A lone phenylalanine, set on a helix rich in alanine and leucine, marks this site on a bacterial STAS domain-containing protein. The binder is an antibody Fv, with residues numbered sequentially along each chain. All structures and binding outcomes here are computed predictions, not laboratory measurements.

The target sequence: MLRITVMSQTKEEVVLKVEGRVSGADVELLEQEGTRYLRDAGRLTLDLTGVRFIDEAGLALLQRWSGERLTLRGGSPFVCALLAAHGLLSHEGGPHGG

The starting design: VH: EVHLQQSGPELVKPGASVKMSCKTSGYTFTSGAMHWMKQSHGKSLEWIGGILIELGSTTYNQKFKVRATLTVGRSSSTAYMDLRSLTSEDSAVYYCVRIEITEEGESGVWGAGTTVTVSS VL: DIVLTQSPGSLTVSLGQRATISCRASESVNYYGVNLLHWYQQKPGQSPKLLIYRASNLAFGIPARFNGSGSGTDFALTINPVEADDVATYFCQQLYKVPFTFGGGTKLEIK

Structure prediction before any mutation:
């Protein structure tokens, strides 16, 4: 079960807290919600502290959002290992975020 | 038990391409990635790139991105690396590495390597 | 690119003694408390084998005499006691920033 909470929203940045599992059909929900907020903001920050699992579809979504517009923060050691396997463990200076 | 079987050695001329394979046998949890590594004789390892087996999503070392392409054949449980425009500097052993990541820990299975020799 | 500098380049110890291998990163590899640094063992003619993941966790089947420590930019692999089976080259690897990079290696020998 995936839960998304808006922690802050400005013209420059939206911070979403993500909780539960980013997998299966819930990846599409995360994409829809994040895209909606990104229409008005320059950056999307995902707080992953409450994420228990991310599947390959979730990792691919984060890669598509990566670069100038995505910042990741937090996460369990297990989630960090999943992110690392796909090269997503950079905060603002990551391979895609420049 | 997971095993990686890599394709046999390649002897090629400069300018050629090679496509090497890495077949997975045995059951494995698929939350990890398949990585490709280069090791020149007597030297350390270089990471070429990684691919998520189920979806084919890739991440590359920019040093190799122009000349390397990672793909998967999901029905055959085989990952591939196509390396193009070879020079003598590409003579090396190339490993595939399957990484398994669980809440209990991480493990990695390495293939035995594919030796590529580029002779002028 | 993050550069990993291993020291020493080679190390000779007696059986039963302690060996310590250092790995220093040019930038921190810490992500919110998680240090993305692995240690590998490579015996001559063989593929590398994972020993330690995320700085301090023993990989499955690795004896407790292997120990990883450190954080941020400074890491160490300790082998205590050293056994004959430990003759190998040891590499650190960071997974914090693409491209993932390796240290130059430390060759361990027994006298």
């Amino acid at each position: 079960m995936l839960r998304i909470t808006v922690m802050s929203q400005t013209k420059e940045e939206v911070v979403l807290k993500v909780e539960g599992r980013v997998s299966g059909a819930d990846v599409e929900l995360l994409e829809q919600e994040g895209t909606r907020y990104l229409r008005d903001a320059g950056r999307l920050t995902l707080d992953l502290t409450g994420v228990r699992f991310i599947d390959e579809a979730g990792l691919a979504l984060l890669q598509r959002w990566s670069g100038e517009r995505l910042t990741l923060r937090g996460g369990s050691p297990f989630v960090c290992a999943l992110l690392a396997a796909h090269g997503l463990l950079s905060h603002e200076g990551g391979p895609h975020g420049g | 038990e997971v095993h990686l079987q890599q394709s046999g050695p390649e002897l090629v001329k400069p300018g050629a391409s090679v496509k090497m394979s890495c077949k997975t046998s045995g059951y494995t949890f698929t939350s990890g990635a398949m990585h490709w590594m280069k090791q020149s004789h007597g030297k350390s390892l270089e990471w070429i790139g990684g691919i998520l087996i189920e979806l084919g999503s890739t991440t590359y070392n920019q040093k190799f991105k122009v000349r390397a392409t990672l793909t998967v054949g999901r029905s055959s449980s085989t990952a591939y690396m196509d390396l193009r425009s070879l020079t003598s500097e590409d003579s090396a052993v190339y490993y595939c590495v399957r990484i398994e990541i669980t809440e209990e820990g991480e493990s990695g299975v390495w293939g035995a390597g594919t030796t590529v020799t580029v002779s002028s | 690119d993050i550069v990993l500098t291993q020291s020493p380049g080679s190390l000779t110890v007696s059986l039963g003694q302690r060996a310590t291998i250092s790995c220093r990163a040019s930038e921190s590899v810490n992500y919110y408390g998680v240090n993305l640094l692995h240690w590998y063992q490579q015996k001559p003619g063989q593929s590398p084998k994972l020993l330690i993941y995320r700085a301090s966790n023993l990989a499955f089947g690795i004896p407790a005499r292997f120990n990883g420590s450190g954080s941020g930019t400074d890491f160490a692999l300790t082998i205590n006691p050293v056994e004959a089976d430990d003759v190998a080259t040891y590499f650190c690897q960071q997974l914090y920033k693409v491209p993932f990079t390796f240290g130059g290696g430390t060759k361990l020998e027994i006298k």

Is predicted binding stronger or weaker with heavy-chain I53L/E54F, where I53 grazes target E56 and E54 rests against it with a backbone hydrogen bond?

Neither; it is about equal, and the starting design stays. Both new residues make backbone hydrogen bonds with E56. Such bonds need no particular side chain, which may explain the tolerance.

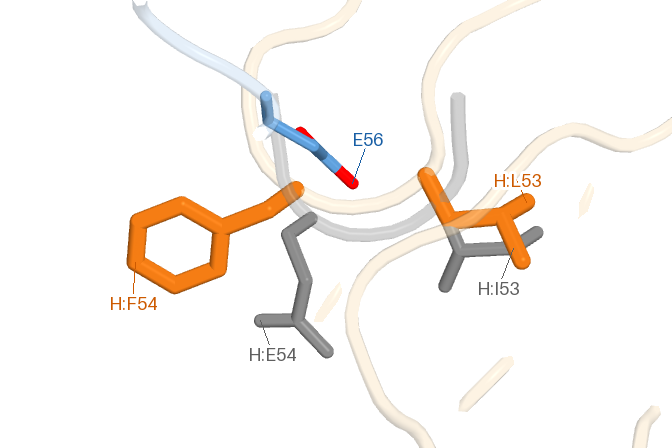
Heavy-chain I53L/E54F beside target E56, with old side chains gray, new ones orange and target residues blue. Throughout, dashed lines are the polar contacts of just the one model drawn; the description keeps to bonds found in a majority of the models.

Would one anticipate weaker predicted binding from heavy-chain G32D/I53L, which replaces two residues that only brush target E56?

Yes, much weaker binding is predicted, and the mutant is dropped. The binder shifts, neither new residue keeps a steady contact, and light-chain R54 leaves target P77. Since I53L is tolerated in the previous mutant, suspicion falls on the aspartate, which adds bulk and negative charge near an acidic residue.

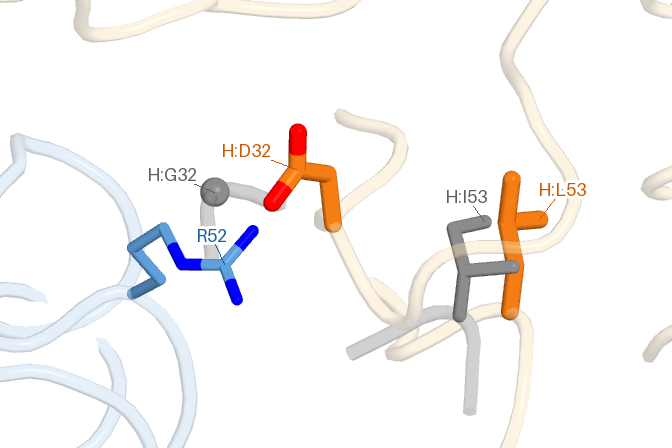
Heavy-chain G32D/I53L with target R52, the old binder laid onto the new pose.

Could light-chain Y96R, replacing a tyrosine at the fringe of target L89 and S90, weaken the modelled interaction?

Unlikely; it is predicted to strengthen it, and this becomes the best design so far. The arginine lightly touches the same residues and also target E92, while light-chain R54 loses its contact with target P77. Attraction to the acidic E92 is a plausible reason for the gain, though the contact is slight.

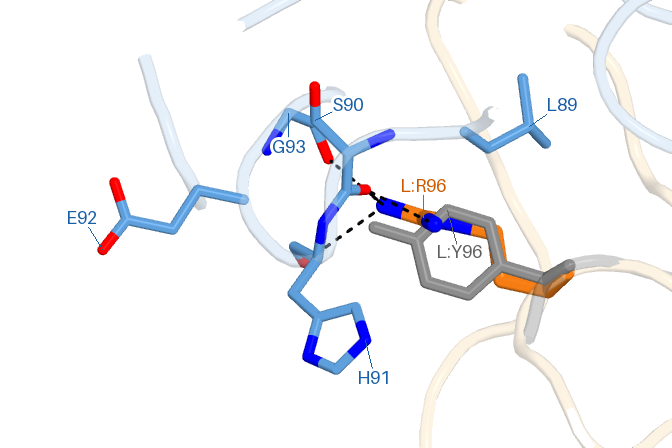
Light-chain Y96R beside target L89, S90, H91, E92 and G93.

Heavy-chain H35 hydrogen-bonds to the backbone of target A85, and heavy-chain S57 to target Q63. Is the antibody expected to bind better with H35F/S57H?

No, it is predicted to bind far worse, and neither mutation is kept. The mutant cannot be placed reliably on the target. Phenylalanine cannot supply histidine's hydrogen bond, and histidine may be too large for the serine's place, so either change could be responsible.

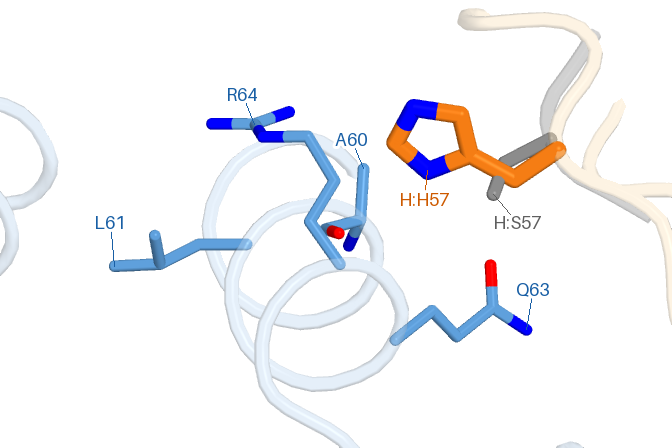
Heavy-chain S57H laid onto the earlier pose, near target A60, L61, Q63 and R64.

Heavy-chain T102 skims target F78, and light-chain R54 lies against target A81. Is the binder improved by T102V/R54N?

It appears not; predicted binding worsens sharply, and the pair is discarded. No dependable arrangement of the complex emerges. Asparagine may be too short to cover A81 as arginine does, but the loss of the threonine hydroxyl cannot be ruled out as a cause.

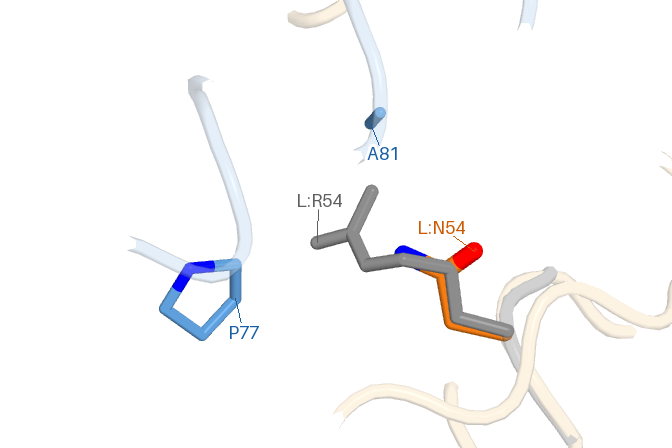
Light-chain R54N laid onto the earlier pose, with target P77 and A81.

Heavy-chain L55 covers target E56 and A57, with a backbone hydrogen bond to E56, while heavy-chain E106 just reaches target A81. Which word fits the predicted binding of L55A/E106V, stronger or weaker?

Weaker, so both are left behind. Alanine keeps the contacts with E56 but loses A57, valine finds no lasting partner, and light-chain R54 moves from target A81 to P77. Reduced nonpolar contact and the displaced arginine could each contribute.

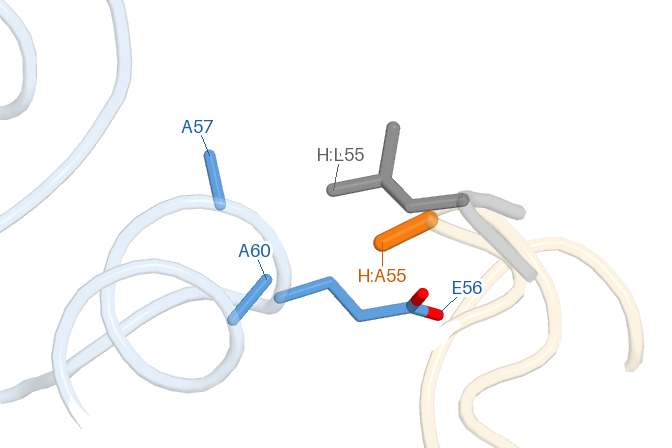
Heavy-chain L55A beside target E56, A57 and A60.

Heavy-chain L52 sits among target E56, L59, A60 and H86, and light-chain L36 meets target A84. Would the L52M/L36F mutant be expected to bind less well than the best design so far?

No; better binding is predicted, and both mutations are carried forward. Methionine keeps the leucine's contacts and adds target Q63, while phenylalanine spreads over target C80, A81, A84 and L89. Elsewhere, a close approach of like charges between heavy-chain E54 and target E56 disappears, as do the contacts of light-chain V34 with target C80 and light-chain F100 with target A85. Fuller coverage of the nonpolar helix surfaces probably helps, though neither mutation can be credited alone.

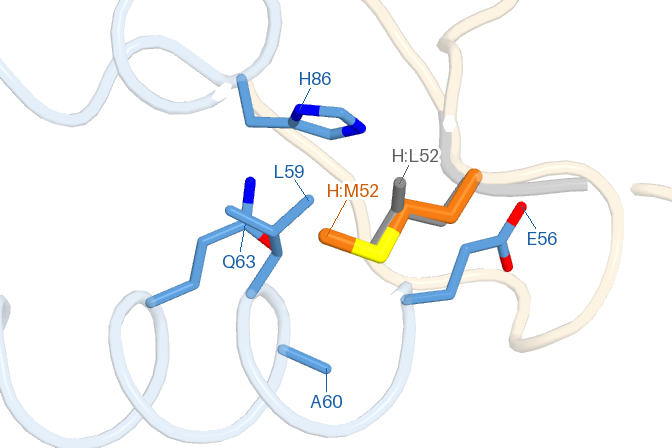
Heavy-chain L52M among target E56, L59, A60, Q63 and H86.

Light-chain Y31 hydrogen-bonds to the backbone of target L72 and leans on C80 and L89, while light-chain F36 covers target C80, A81, A84 and L89. Could Y31F/F36S weaken the computed interaction?

Yes, it is predicted to weaken it greatly, and the mutant is set aside. Its position on the target is uncertain. One mutation removes a hydrogen-bonding hydroxyl and the other swaps a broad ring for a small polar group, probably leaving the hydrophobic patch poorly covered.

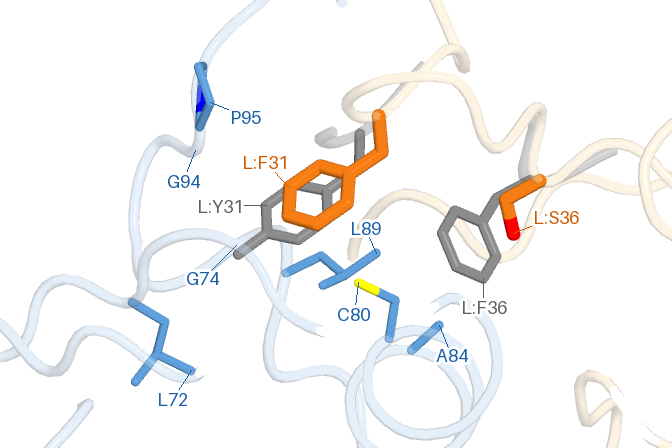
Light-chain Y31F/F36S laid onto the earlier pose, with target L72, G74, C80, A84 and L89.

Heavy-chain M52 contacts target E56, L59, A60, Q63 and H86, while its neighbor I53 hardly meets E56. Is the antibody expected to bind better with M52L/I53R?

No, predicted binding is about the same, so nothing is adopted. Leucine gives up L59 and Q63, and arginine only grazes E56 despite its opposite charge. Light-chain Y31 and Y32 gain contacts around target S90 and G93, while light-chain R96 and V98 lose hydrogen bonds to target L89 and S90. These changes may offset one another.

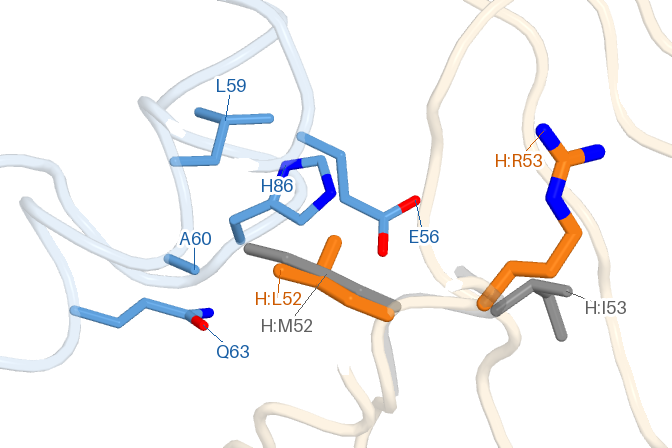
Heavy-chain M52L/I53R with target E56, L59, A60, Q63 and H86.

Is the binder improved by heavy-chain M52L with light-chain R96K, replacing that same methionine and an arginine hydrogen-bonded to the backbone of target L89?

It appears not; modelled binding worsens, and the pair is rejected. Leucine loses target Q63, and lysine merely brushes target L89 and S90. Because M52L is tolerated in the previous mutant, the lysine is the likelier cause, suggesting that positive charge alone is not enough. The missing hydrogen bond is an incomplete explanation, since that mutant loses it too.

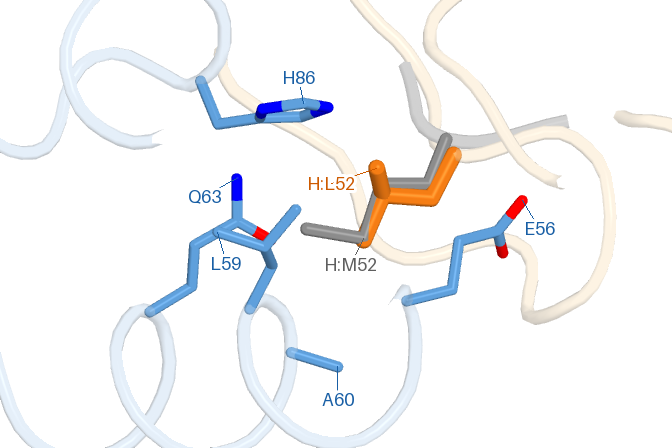
Heavy-chain M52L among target E56, L59, A60, Q63 and H86.

Is predicted binding stronger or weaker with light-chain R54L/K97S, where R54 rests on target A81 and K97 on target S90?

Much weaker, and the best design so far stands. The modelled complex is too uncertain to show new contacts. Both mutations remove a long, positively charged side chain. This second setback on replacing R54 hints that the arginine matters, although another mutation accompanies it each time.

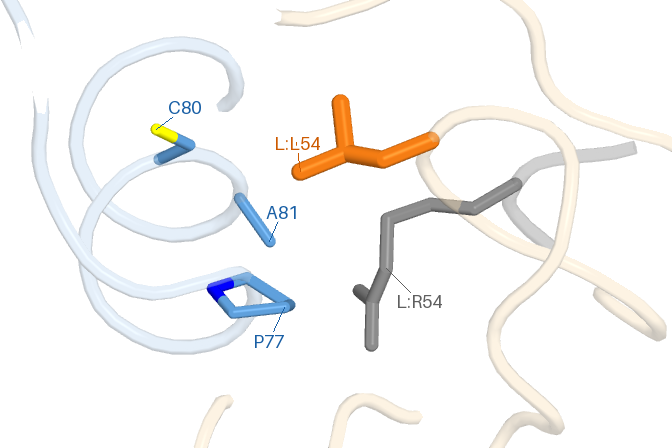
Light-chain R54L beside target P77, C80 and A81.

Heavy-chain M52 spans target E56, L59, A60, Q63 and H86, and heavy-chain E54 lies against E56 with a backbone hydrogen bond. Would weaker binding be expected from M52L/E54S?

No, comparable binding is predicted, and the design is unchanged. Leucine loses Q63, while serine keeps the backbone bond and adds another hydrogen bond to E56. The light chain trades contacts just as it does with M52L/I53R. A hydroxyl seems a better neighbor for E56 than another acid, but the pair brings no net benefit.

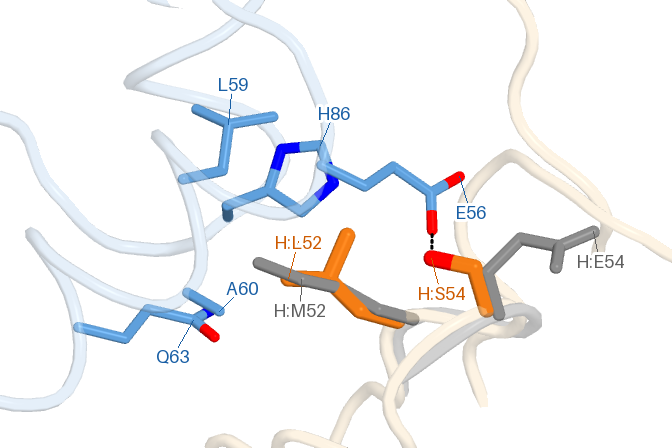
Heavy-chain M52L/E54S with target E56, L59, A60, Q63 and H86.

Heavy-chain A33 touches target H86, while light-chain Y31 contacts target C80 and L89 and hydrogen-bonds to the L72 backbone. Could A33V/Y31W weaken the modelled interaction?

Unlikely; it is expected to strengthen it, and this mutant becomes the best design so far. Valine stays against H86. Tryptophan stretches across target L72, G74, C80, L83 and L89 and hydrogen-bonds to the backbone of S90, while light-chain V98 loses its own bond to S90. The larger ring seems well suited to a nonpolar patch edged by backbone groups, though valine may share the credit.

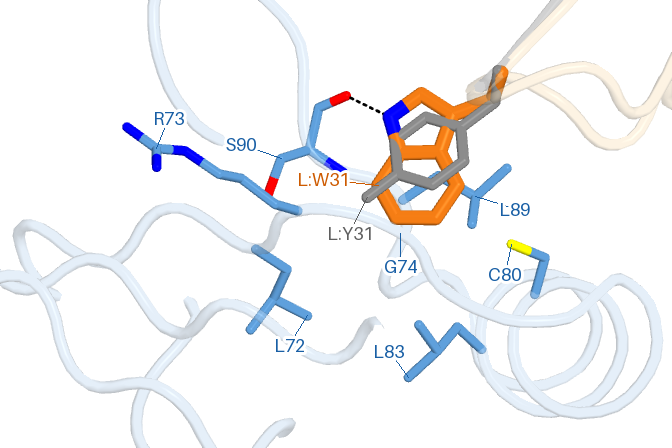
Light-chain Y31W among target L72, R73, G74, C80, L83, L89 and S90.

Is the antibody expected to bind better with heavy-chain E106V alone, replacing a glutamate in only glancing contact with target A81?

No, it is predicted to bind far worse, so the glutamate stays. Valine makes no stable contact, light-chain R54 comes off A81, and heavy-chain T59 loses its hydrogen bond to the backbone of target H86. R54 also leaves A81 in the earlier mutant containing E106V, so the glutamate may act indirectly by holding that arginine or the nearby loops in place.

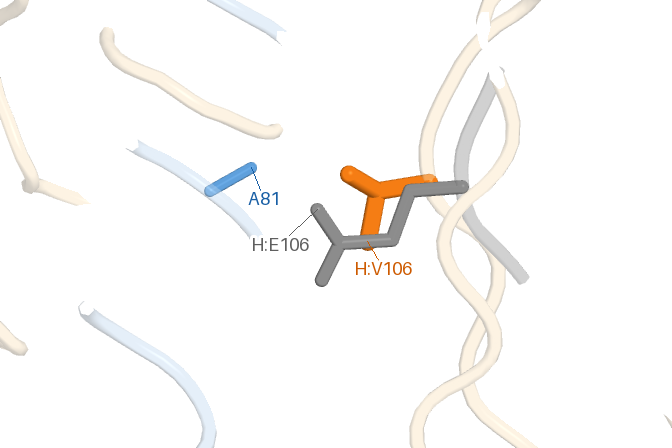
Heavy-chain E106V beside target A81.

Light-chain Y32 lies on target R73 and G74, and light-chain F100 skims target A84, A85 and G87. Is the binder improved by Y32R/F100Y?

It appears not; predicted binding worsens, and neither is kept. Arginine hydrogen-bonds to the target L72 backbone and keeps R73 but loses G74. Tyrosine bonds to the backbones of A84, A85 and G87, while heavy-chain T59 loses its bond to target H86. Placing arginine beside arginine, or burying a hydroxyl, may cost more than the new hydrogen bonds return.

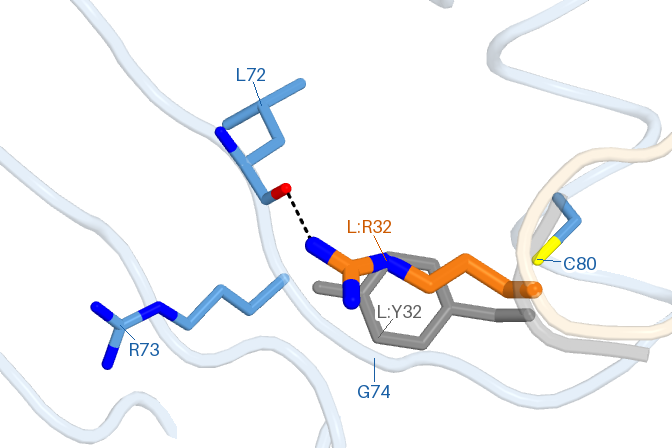
Light-chain Y32R beside target L72, R73, G74 and C80.

Heavy-chain M52 reaches target Q63 as well as E56, L59, A60 and H86, and heavy-chain S57 hydrogen-bonds to Q63. Is the predicted binding of M52L/S57T stronger or weaker?

Weaker, and the mutant is dropped. Leucine loses L59 and Q63, and threonine touches Q63 without a hydrogen bond. Heavy-chain T59 loses its bond to H86, and heavy-chain E54 comes close to the like-charged E56, although light-chain W31 and Y32 gain contacts with target E92 and G94, respectively. With M52L tolerated in two other mutants, threonine's extra methyl group may be what unsettles this loop.

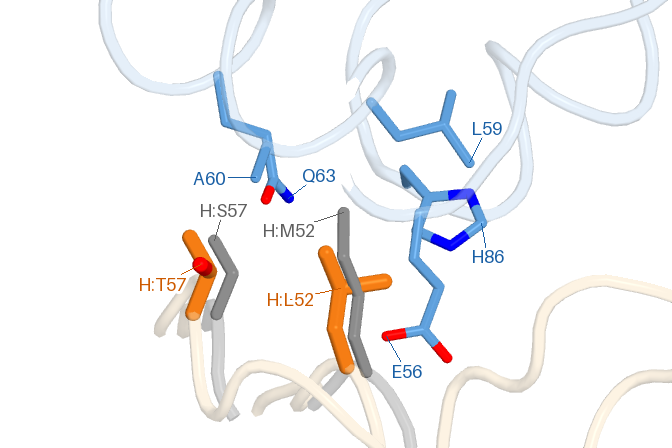
Heavy-chain M52L/S57T with target E56, L59, A60, Q63 and H86.

Which design comes out best overall?

It is the one carrying heavy-chain A33V/L52M and light-chain Y31W/L36F/Y96R. It is predicted to bind far better than the starting design, with a confidently modelled interface.

Its sequence: VH: EVHLQQSGPELVKPGASVKMSCKTSGYTFTSGVMHWMKQSHGKSLEWIGGIMIELGSTTYNQKFKVRATLTVGRSSSTAYMDLRSLTSEDSAVYYCVRIEITEEGESGVWGAGTTVTVSS VL: DIVLTQSPGSLTVSLGQRATISCRASESVNWYGVNFLHWYQQKPGQSPKLLIYRASNLAFGIPARFNGSGSGTDFALTINPVEADDVATYFCQQLRKVPFTFGGGTKLEIK

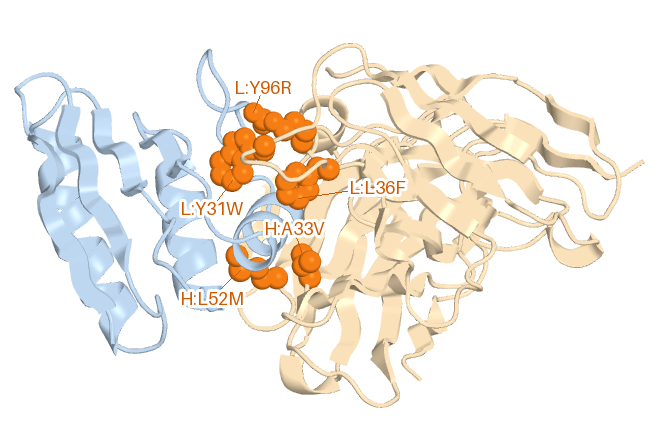
The whole final complex, with the target pale blue, the binder pale orange and side chains that differ from the start as orange spheres.

What does this target want from a binder?

The predictions favor broad nonpolar coverage. Large aromatics at light-chain positions 31 and 36 cover the patch around target C80 and L89, although each arrives with a partner mutation. Heavy-chain I101 lies over target F78, A81 and L82, while heavy-chain V33 and M52 meet target H86, and leucine can serve at position 52 in some combinations. The one isolated gain is arginine at light-chain position 96, near target S90 and E92.

The predictions also favor keeping the hydrogen-bonding heavy-chain H35, S57 and T59, along with light-chain R54 and especially heavy-chain E106, despite its slight contact. Heavy-chain positions 53 and 54 accept varied side chains. Judging mostly from paired mutations, the changes to avoid are an acid at heavy-chain position 32, extra bulk at heavy-chain position 57, a small polar residue at light-chain position 36, and a positive charge beside target R73.